# Fitting a minibinder to a Bacteroidota nitrate reductase

The surface this binder covers centers on an exposed β-strand, with a lysine-bearing helix on one side and hydrophobic side chains and a charged loop on the other. It belongs to a nitrate reductase from Bacteroidota, possibly just one domain of the enzyme. All structures and binding effects here are computed predictions, with no experimental measurements behind them.

Target sequence: MKNYFNKQVDSDSKEISIKIKQWVKTYFRLPDEGCVVMVSELTCADEGCPDIETVISILMKPEAKILKINKPTALIRIHDIQALGEKHLAENII

Starting binder, 94 residues: SLKKKSDEVADIMIELVKEANKIGDTLTEKELEKLAKKSRKRIEKIVKNLSSKDFVLLAFNALVRVHKIMIREGGVKVTPSPDFKDTILEVLNQ

Each round edits the incumbent, the best design so far, and is judged against it. Residues belong to the binder unless identified as the target's.

## Round 1: Arg40Gln and Ser81Leu

Arg40, in helix 2, forms a salt bridge with target Glu63. Loop residue Ser81 hydrogen-bonds to target Val39 through both backbone and side chain. Are these edits likely to harm binding?

Yes, likely severely: no reliable bound structure emerges. Glutamine lacks the charge and leucine lacks the hydroxyl, so either could be responsible.

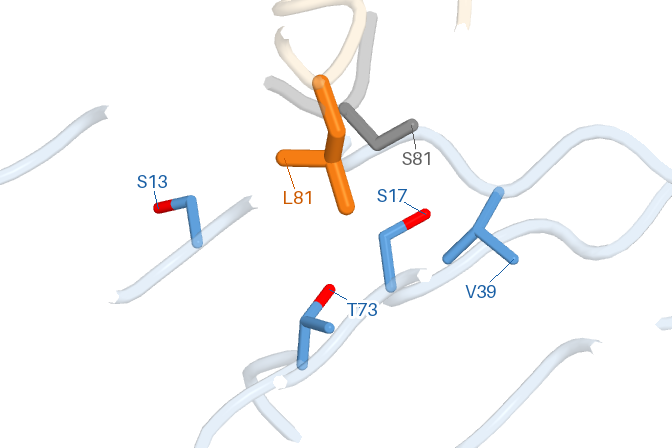
Ser81Leu near target Ser13, Ser17 and Val39, with the old side chain gray, the new one orange and target residues blue. Throughout, dashed lines are the polar contacts of just the one model drawn; a bond that most other predictions lack is treated as absent in the text.

## Round 2: Ser1Gly, Val76Lys and Pro82Glu

Ser1 has no steady contact. Val76, on the binder's strand, rests against target Leu42, and loop residue Pro82 against target Ser13 and Lys14. Does this set improve predicted binding, or is it a liability?

It's a serious liability, leaving the binder's placement uncertain. One possible cause is trading a strand-favoring, hydrophobic valine for a flexible, charged lysine.

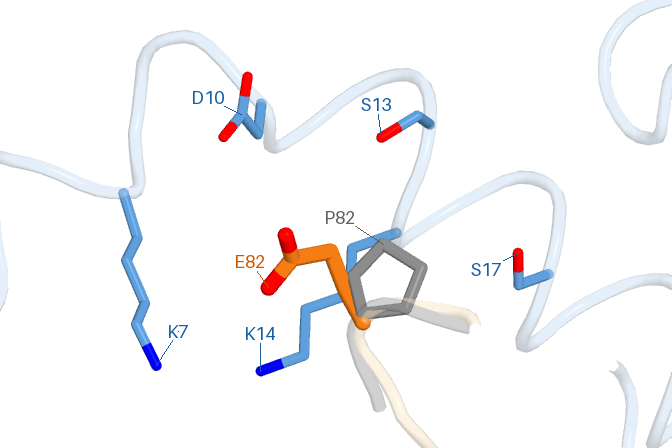
Pro82Glu near target Asp10, Ser13 and Lys14.

## Round 3: Val56Ile and Pro82Glu

Val56, in helix 3, touches target Gly34 and Val36, while Pro82 lies against the target's helix. What's this pair likely to do to binding?

Likely enhance it, and the variant becomes the incumbent. Ile56 also reaches target Leu59, so its extra carbon may improve packing. Glu82 keeps proline's contacts despite the like charge of nearby target Asp10, while Ala59 leaves target Leu59 and Glu90 loses its bridge to target Lys21. Pro82Glu is evidently tolerable here, which points toward the other edits in round 2.

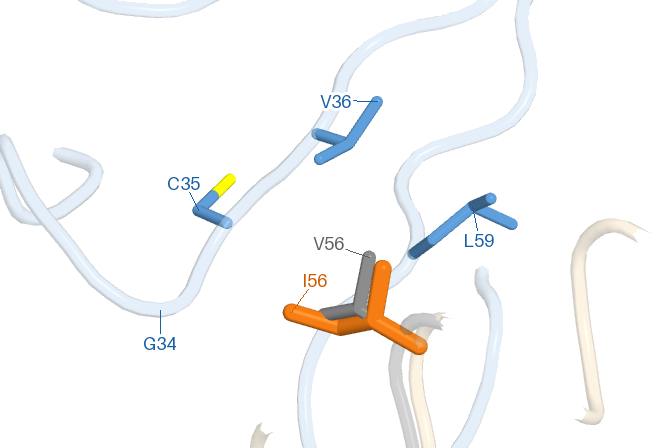
Val56Ile near target Gly34, Val36 and Leu59.

## Round 4: Ser52Leu, Phe55Gln and Ser81Ala

Loop residue Ser52 grazes target Gly34 and Lys61. Phe55, in helix 3, lies along target Met60 through Glu63, and Ser81 hydrogen-bonds to target Ser17 and Val39. Is predicted binding increased, decreased or unchanged?

Greatly decreased, with no dependable complex. Losing either a broad aromatic contact or the serine hydroxyl could explain it.

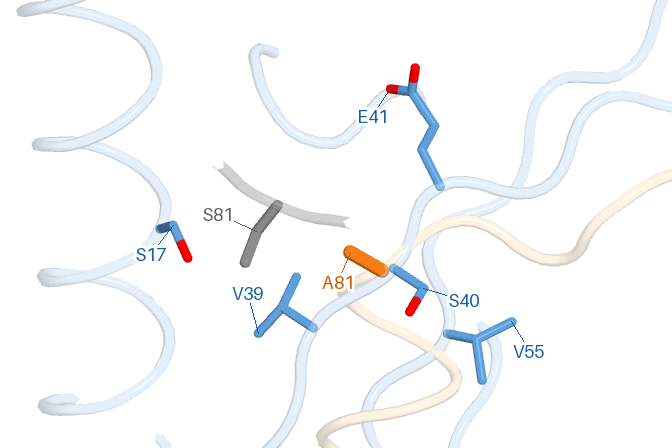
Ser81Ala overlaid on the earlier pose, near target Ser17 and Val39.

## Round 5: Glu90Lys and Gln94Arg

Both positions, at the binder's C-terminal end, touch target Val36. Glu90 also pairs with target Lys25, and Gln94 hydrogen-bonds to the backbone of target Gly34. Is this variant expected to hold onto the target as well as before?

No, far less well. Neither new residue keeps a steady contact, and contacts shift elsewhere, with His67 losing its hydrogen bond to target Ser40. The target's lysines may repel the added positive charge.

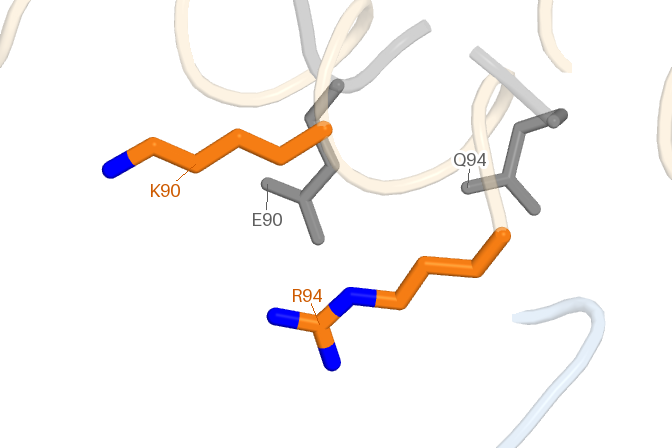
Gln94Arg and Glu90Lys, with the old binder overlaid on the new pose and no target residue close enough to draw.

## Round 6: Ser52Glu, Phe55Val and Lys77Phe

Ser52 skims the target, Phe55 covers the target's Met60 loop, and strand residue Lys77 pairs its backbone with target Thr43. Are these edits likely to be harmful?

Yes, likely very harmful; the model finds no convincing placement. Valine cannot span the surface a phenyl ring covers, though the other edits may contribute.

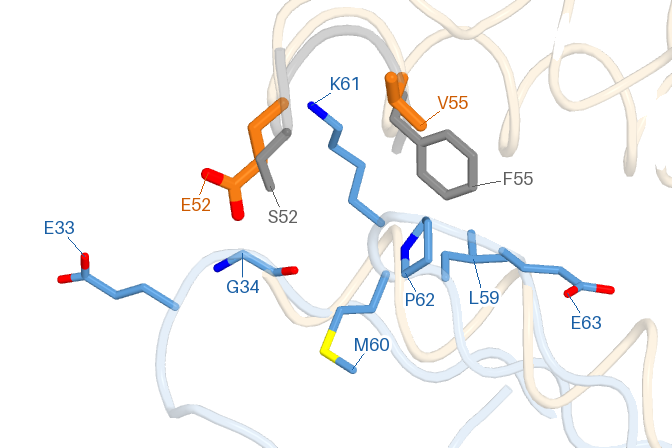
Phe55Val and Ser52Glu overlaid on the earlier pose, near target Gly34, Met60 and Lys61.

## Round 7: Arg40Lys, Val76Lys and Glu90Lys

The outgoing Arg40, Val76 and Glu90 contact target Glu63, Leu42 and Lys25, respectively. In the prediction, are three lysines an improvement or a liability?

A major liability, with no trustworthy bound structure. Arg40Lys preserves charge, so suspicion falls more on the other two, both already seen in poorly performing variants.

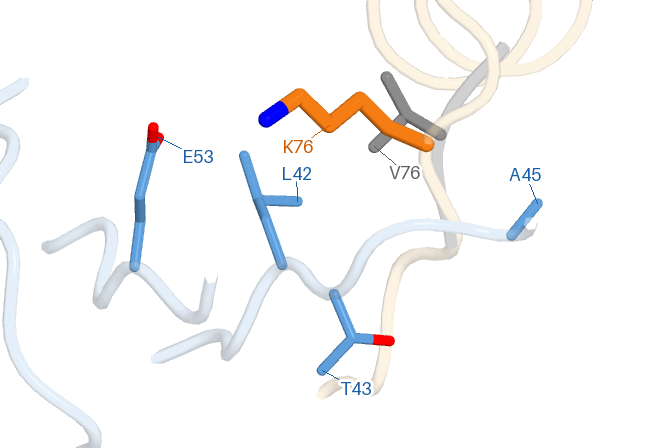
Val76Lys near target Leu42, Thr43 and Ala45.

## Round 8: Ser52Val, Thr79Ala and Glu90Pro

Ser52 makes only glancing contact, strand residue Thr79 pairs with the backbone of target Glu41, and Glu90 bridges from helix 4 to target Lys25. What are these edits likely to do?

Likely diminish binding sharply, and no clear docking arrangement remains. Proline removes the charge and may disrupt the helix, while alanine favors strands less than threonine does.

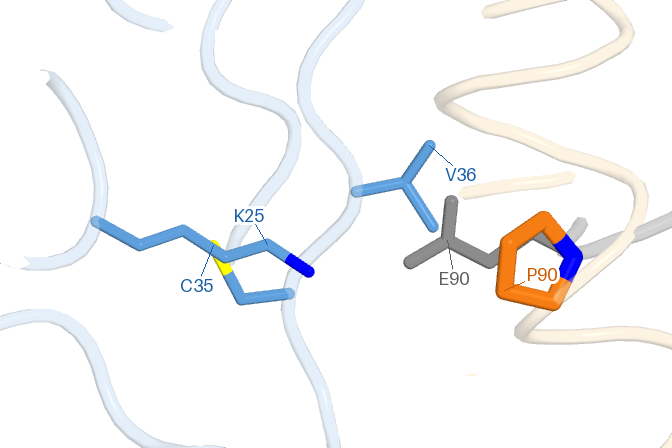
Glu90Pro overlaid on the earlier pose, near target Lys25 and Val36.

## Round 9: Leu63Ala, Val76Tyr and Thr79Asp

Leu63, in helix 3, touches target Ile66. Val76 meets target Leu42, and Thr79 pairs with target Glu41. Does computed binding rise, fall or stay level?

It falls steeply, without a credible complex. Aspartate is a poor strand former and may repel target Glu41, though the size changes at 63 and 76 could also matter.

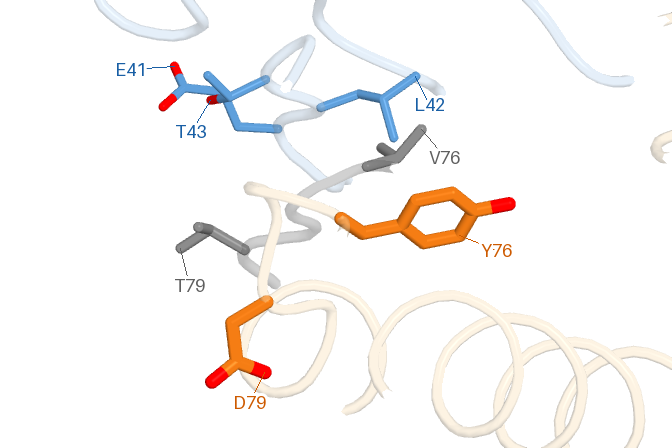
Val76Tyr and Thr79Asp overlaid on the earlier pose, near target Glu41, Leu42 and Thr43.

## Round 10: Lys77Ala, Glu90Asp and Val91Pro

Lys77 shares backbone hydrogen bonding with target Thr43. Glu90 and Val91 both touch target Val36, and Glu90 reaches target Lys25. Is the predicted hold as good as before?

No, it is much weaker, and the placement is unreliable. Proline may distort helix 4, and the shorter aspartate may fall short of the target's lysine.

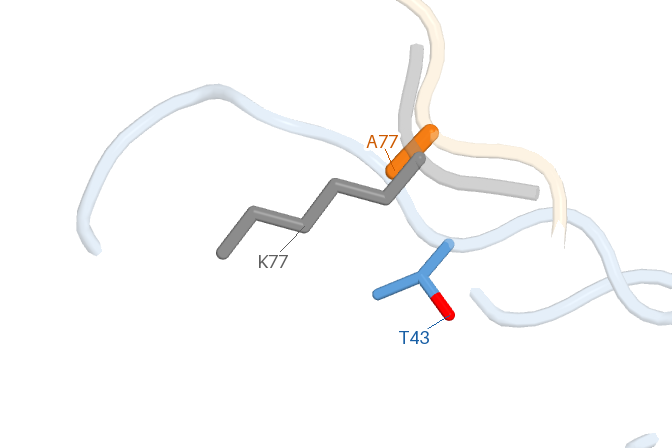
Lys77Ala beside target Thr43.

## Round 11: Lys4Glu, Ser6Ala and Gly75Tyr

Lys4 and Ser6, in helix 1, have no steady target contacts. Gly75, just before the strand, brushes target Ala45. Are these edits likely to hurt binding?

No, they are likely beneficial, and all three enter the incumbent. Tyr75 still only brushes target Ala45 and the other two remain out of contact, so the contacts don't explain the gain. Alanine might stabilize helix 1.

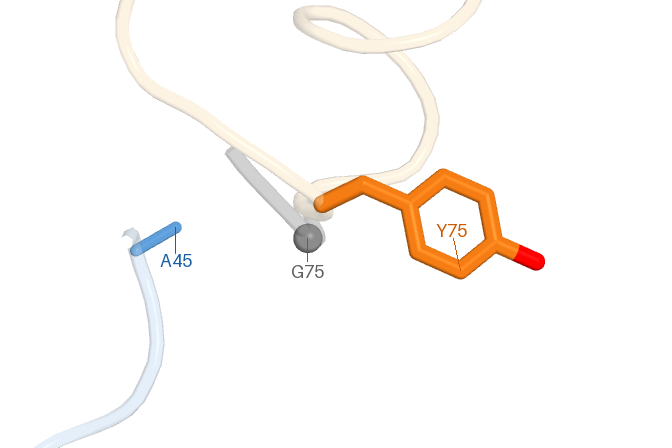
Gly75Tyr beside target Ala45.

## Round 12: Lys48Gln, Phe60Leu and Asp83Trp

Loop residue Lys48 lacks a steady contact. Phe60, in helix 3, lies against target Met38 and Leu59. Loop residue Asp83 hydrogen-bonds to target Ser17 and pairs with target Lys21. Do these edits help predicted binding or hinder it?

They hinder it badly, yielding no dependable structure. Tryptophan puts uncharged bulk into a polar site, and leucine may underfill the space Phe60 leaves.

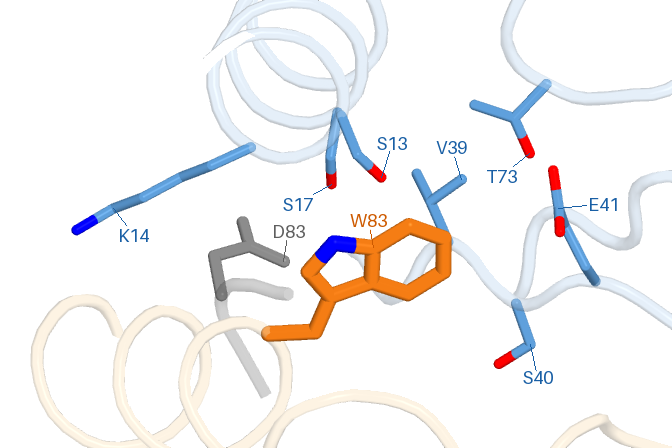
Asp83Trp near target Ser13, Lys14 and Ser17.

## Round 13: Leu63Tyr, Glu82Asp and Val91Thr

Leu63 now touches target Met38, Glu82 rests on target Lys14 near target Asp10, and Val91 meets target Val36. What's the likely effect on binding?

A large loss, with the binder's position unresolved. Two hydrophobic contacts acquire hydroxyl groups, which may suit their partners poorly, but no edit is isolated.

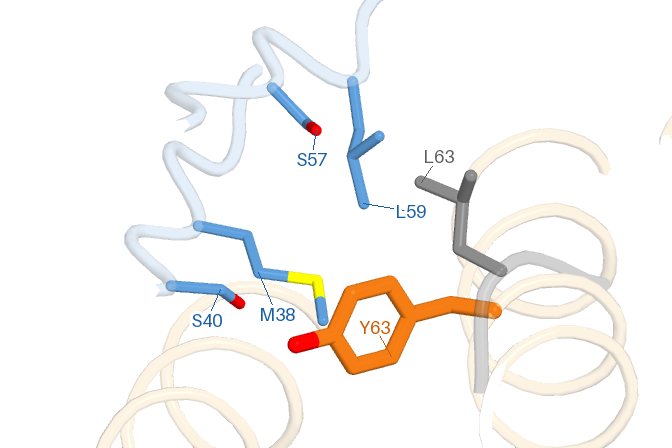
Leu63Tyr overlaid on the earlier pose, near target Met38 and Leu59.

## Round 14: Ile56Val, Val76Lys and Glu82Pro

Ile56 contacts target Gly34, Val36 and Leu59, Val76 now grazes target Thr43 and Ala45, and Glu82 touches target Lys14. Is predicted binding increased, decreased or unchanged?

Strongly decreased, with no convincing complex. Two edits restore starting residues that were compatible with docking, making Val76Lys the leading suspect.

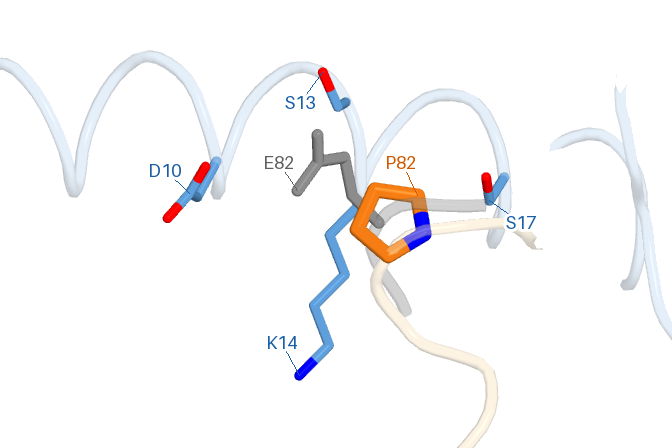
Glu82Pro near target Asp10, Ser13 and Lys14.

## Round 15: Ile56Val, Glu82Ala and Glu90Gln

Ile56 sits against target Gly34, Val36 and Leu59, Glu82 against target Lys14, and Glu90 pairs with target Lys25. Is this variant expected to hold on as well?

No, less well. Val56 loses target Gly34, Ala82 touches target Ser13 and Lys14, and Gln90 keeps target Val36 but forms no salt bridge. Reduced packing and lost charge pairing may both contribute.

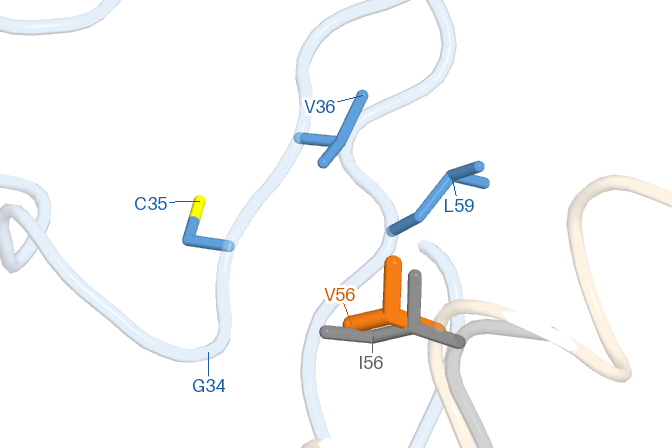
Ile56Val near target Gly34, Val36 and Leu59.

## Round 16: Leu2Lys, Glu8Leu and Val66Thr

Leu2 and Glu8 lie in helix 1, and Val66 in helix 3. None steadily contacts the target. Are these edits likely to be harmful?

No, likely very beneficial, and they join the incumbent. The binder shifts, and Thr66 meets target Val55. Phe55 trades target Pro62 and Glu63 for target Gly34 and Leu59, Leu58 also reaches target Leu59, and Leu50 loses its backbone bond to target Lys61. Better hydrophobic seating may explain the gain, although Lys2 and Leu8, still out of contact, could act through the fold.

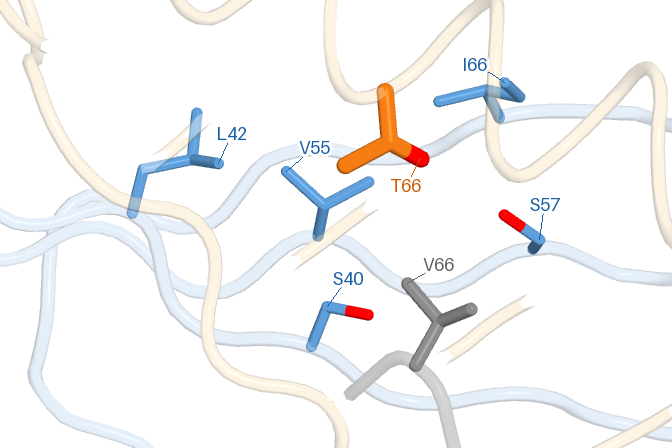
Val66Thr, with the old binder overlaid on the new pose, near target Leu42, Val55 and Ser57.

## Round 17: Leu63Ile, Met70Tyr and Pro80Ser

In helix 3, Leu63 grazes target Met38 and Met70 grazes target Leu42. Strand residue Pro80 lightly touches target Val39 and Ser40. Is this set a predicted improvement or a liability?

A large liability. Ile63 packs against target Met38 and Ser80 keeps its light contacts, but Tyr70 has no steady partner. Leu58 loses target Met60, Tyr75 loses target Asp51, and Ser81 loses one hydrogen bond to target Val39, suggesting that the disturbance spreads across the interface.

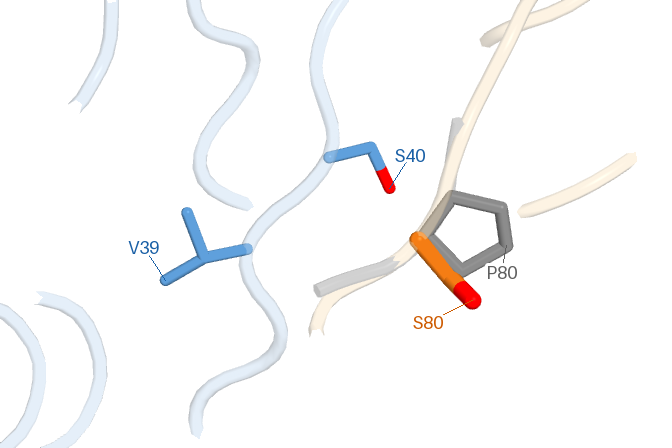
Pro80Ser beside target Val39 and Ser40.

## What this target wants from a binder

The best design comes from round 16. It carries Leu2Lys, Lys4Glu, Ser6Ala, Glu8Leu, Val56Ile, Val66Thr, Gly75Tyr and Pro82Glu, and is predicted to bind far better than the start, with a confidently modelled interface.

Final binder: SKKEKADLVADIMIELVKEANKIGDTLTEKELEKLAKKSRKRIEKIVKNLSSKDFILLAFNALVRTHKIMIREGYVKVTPSEDFKDTILEVLNQ

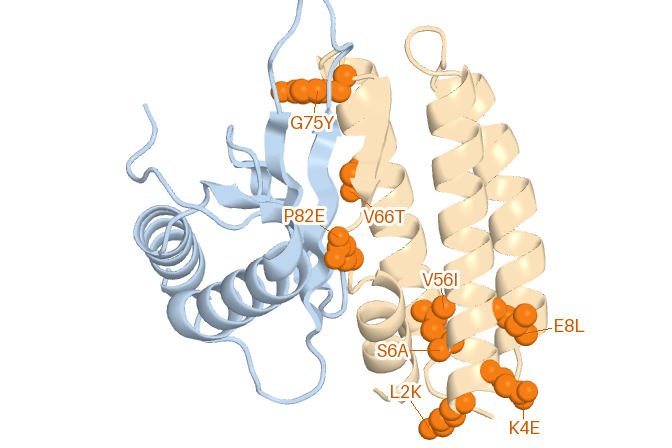
The final complex, with the target pale blue, the binder pale orange and side chains that differ from the start as orange spheres.

The predictions favor a binder strand paired with the target's exposed one: Val76 and Lys77 bond to target Thr43, Thr79 to target Glu41, and Ser81 to target Val39. Strand-favoring residues at 76 and 79 and a small hydroxyl side chain at 81 appear to suit this pairing.

Beside the strand, they favor hydrophobic cover: Phe55 and Leu58 on target Leu59 and Met60, Ile69, Tyr75 and Val78 on target Leu42, Phe84 on target Met38, and Val91 on target Val36. Thr66 adds a compact contact with target Val55. Around the edges, they favor acids facing lysines, with Glu73, Asp83, Asp86 and Glu90 meeting target Lys68, Lys21, Lys14 and Lys25, respectively.

They disfavor variants with lysine at 76, proline in helix 4, smaller residues at 55, or replacements for Leu63, Ser81 or Glu90. Because every edit comes with others, these are patterns across variants, and no single position's contribution is established.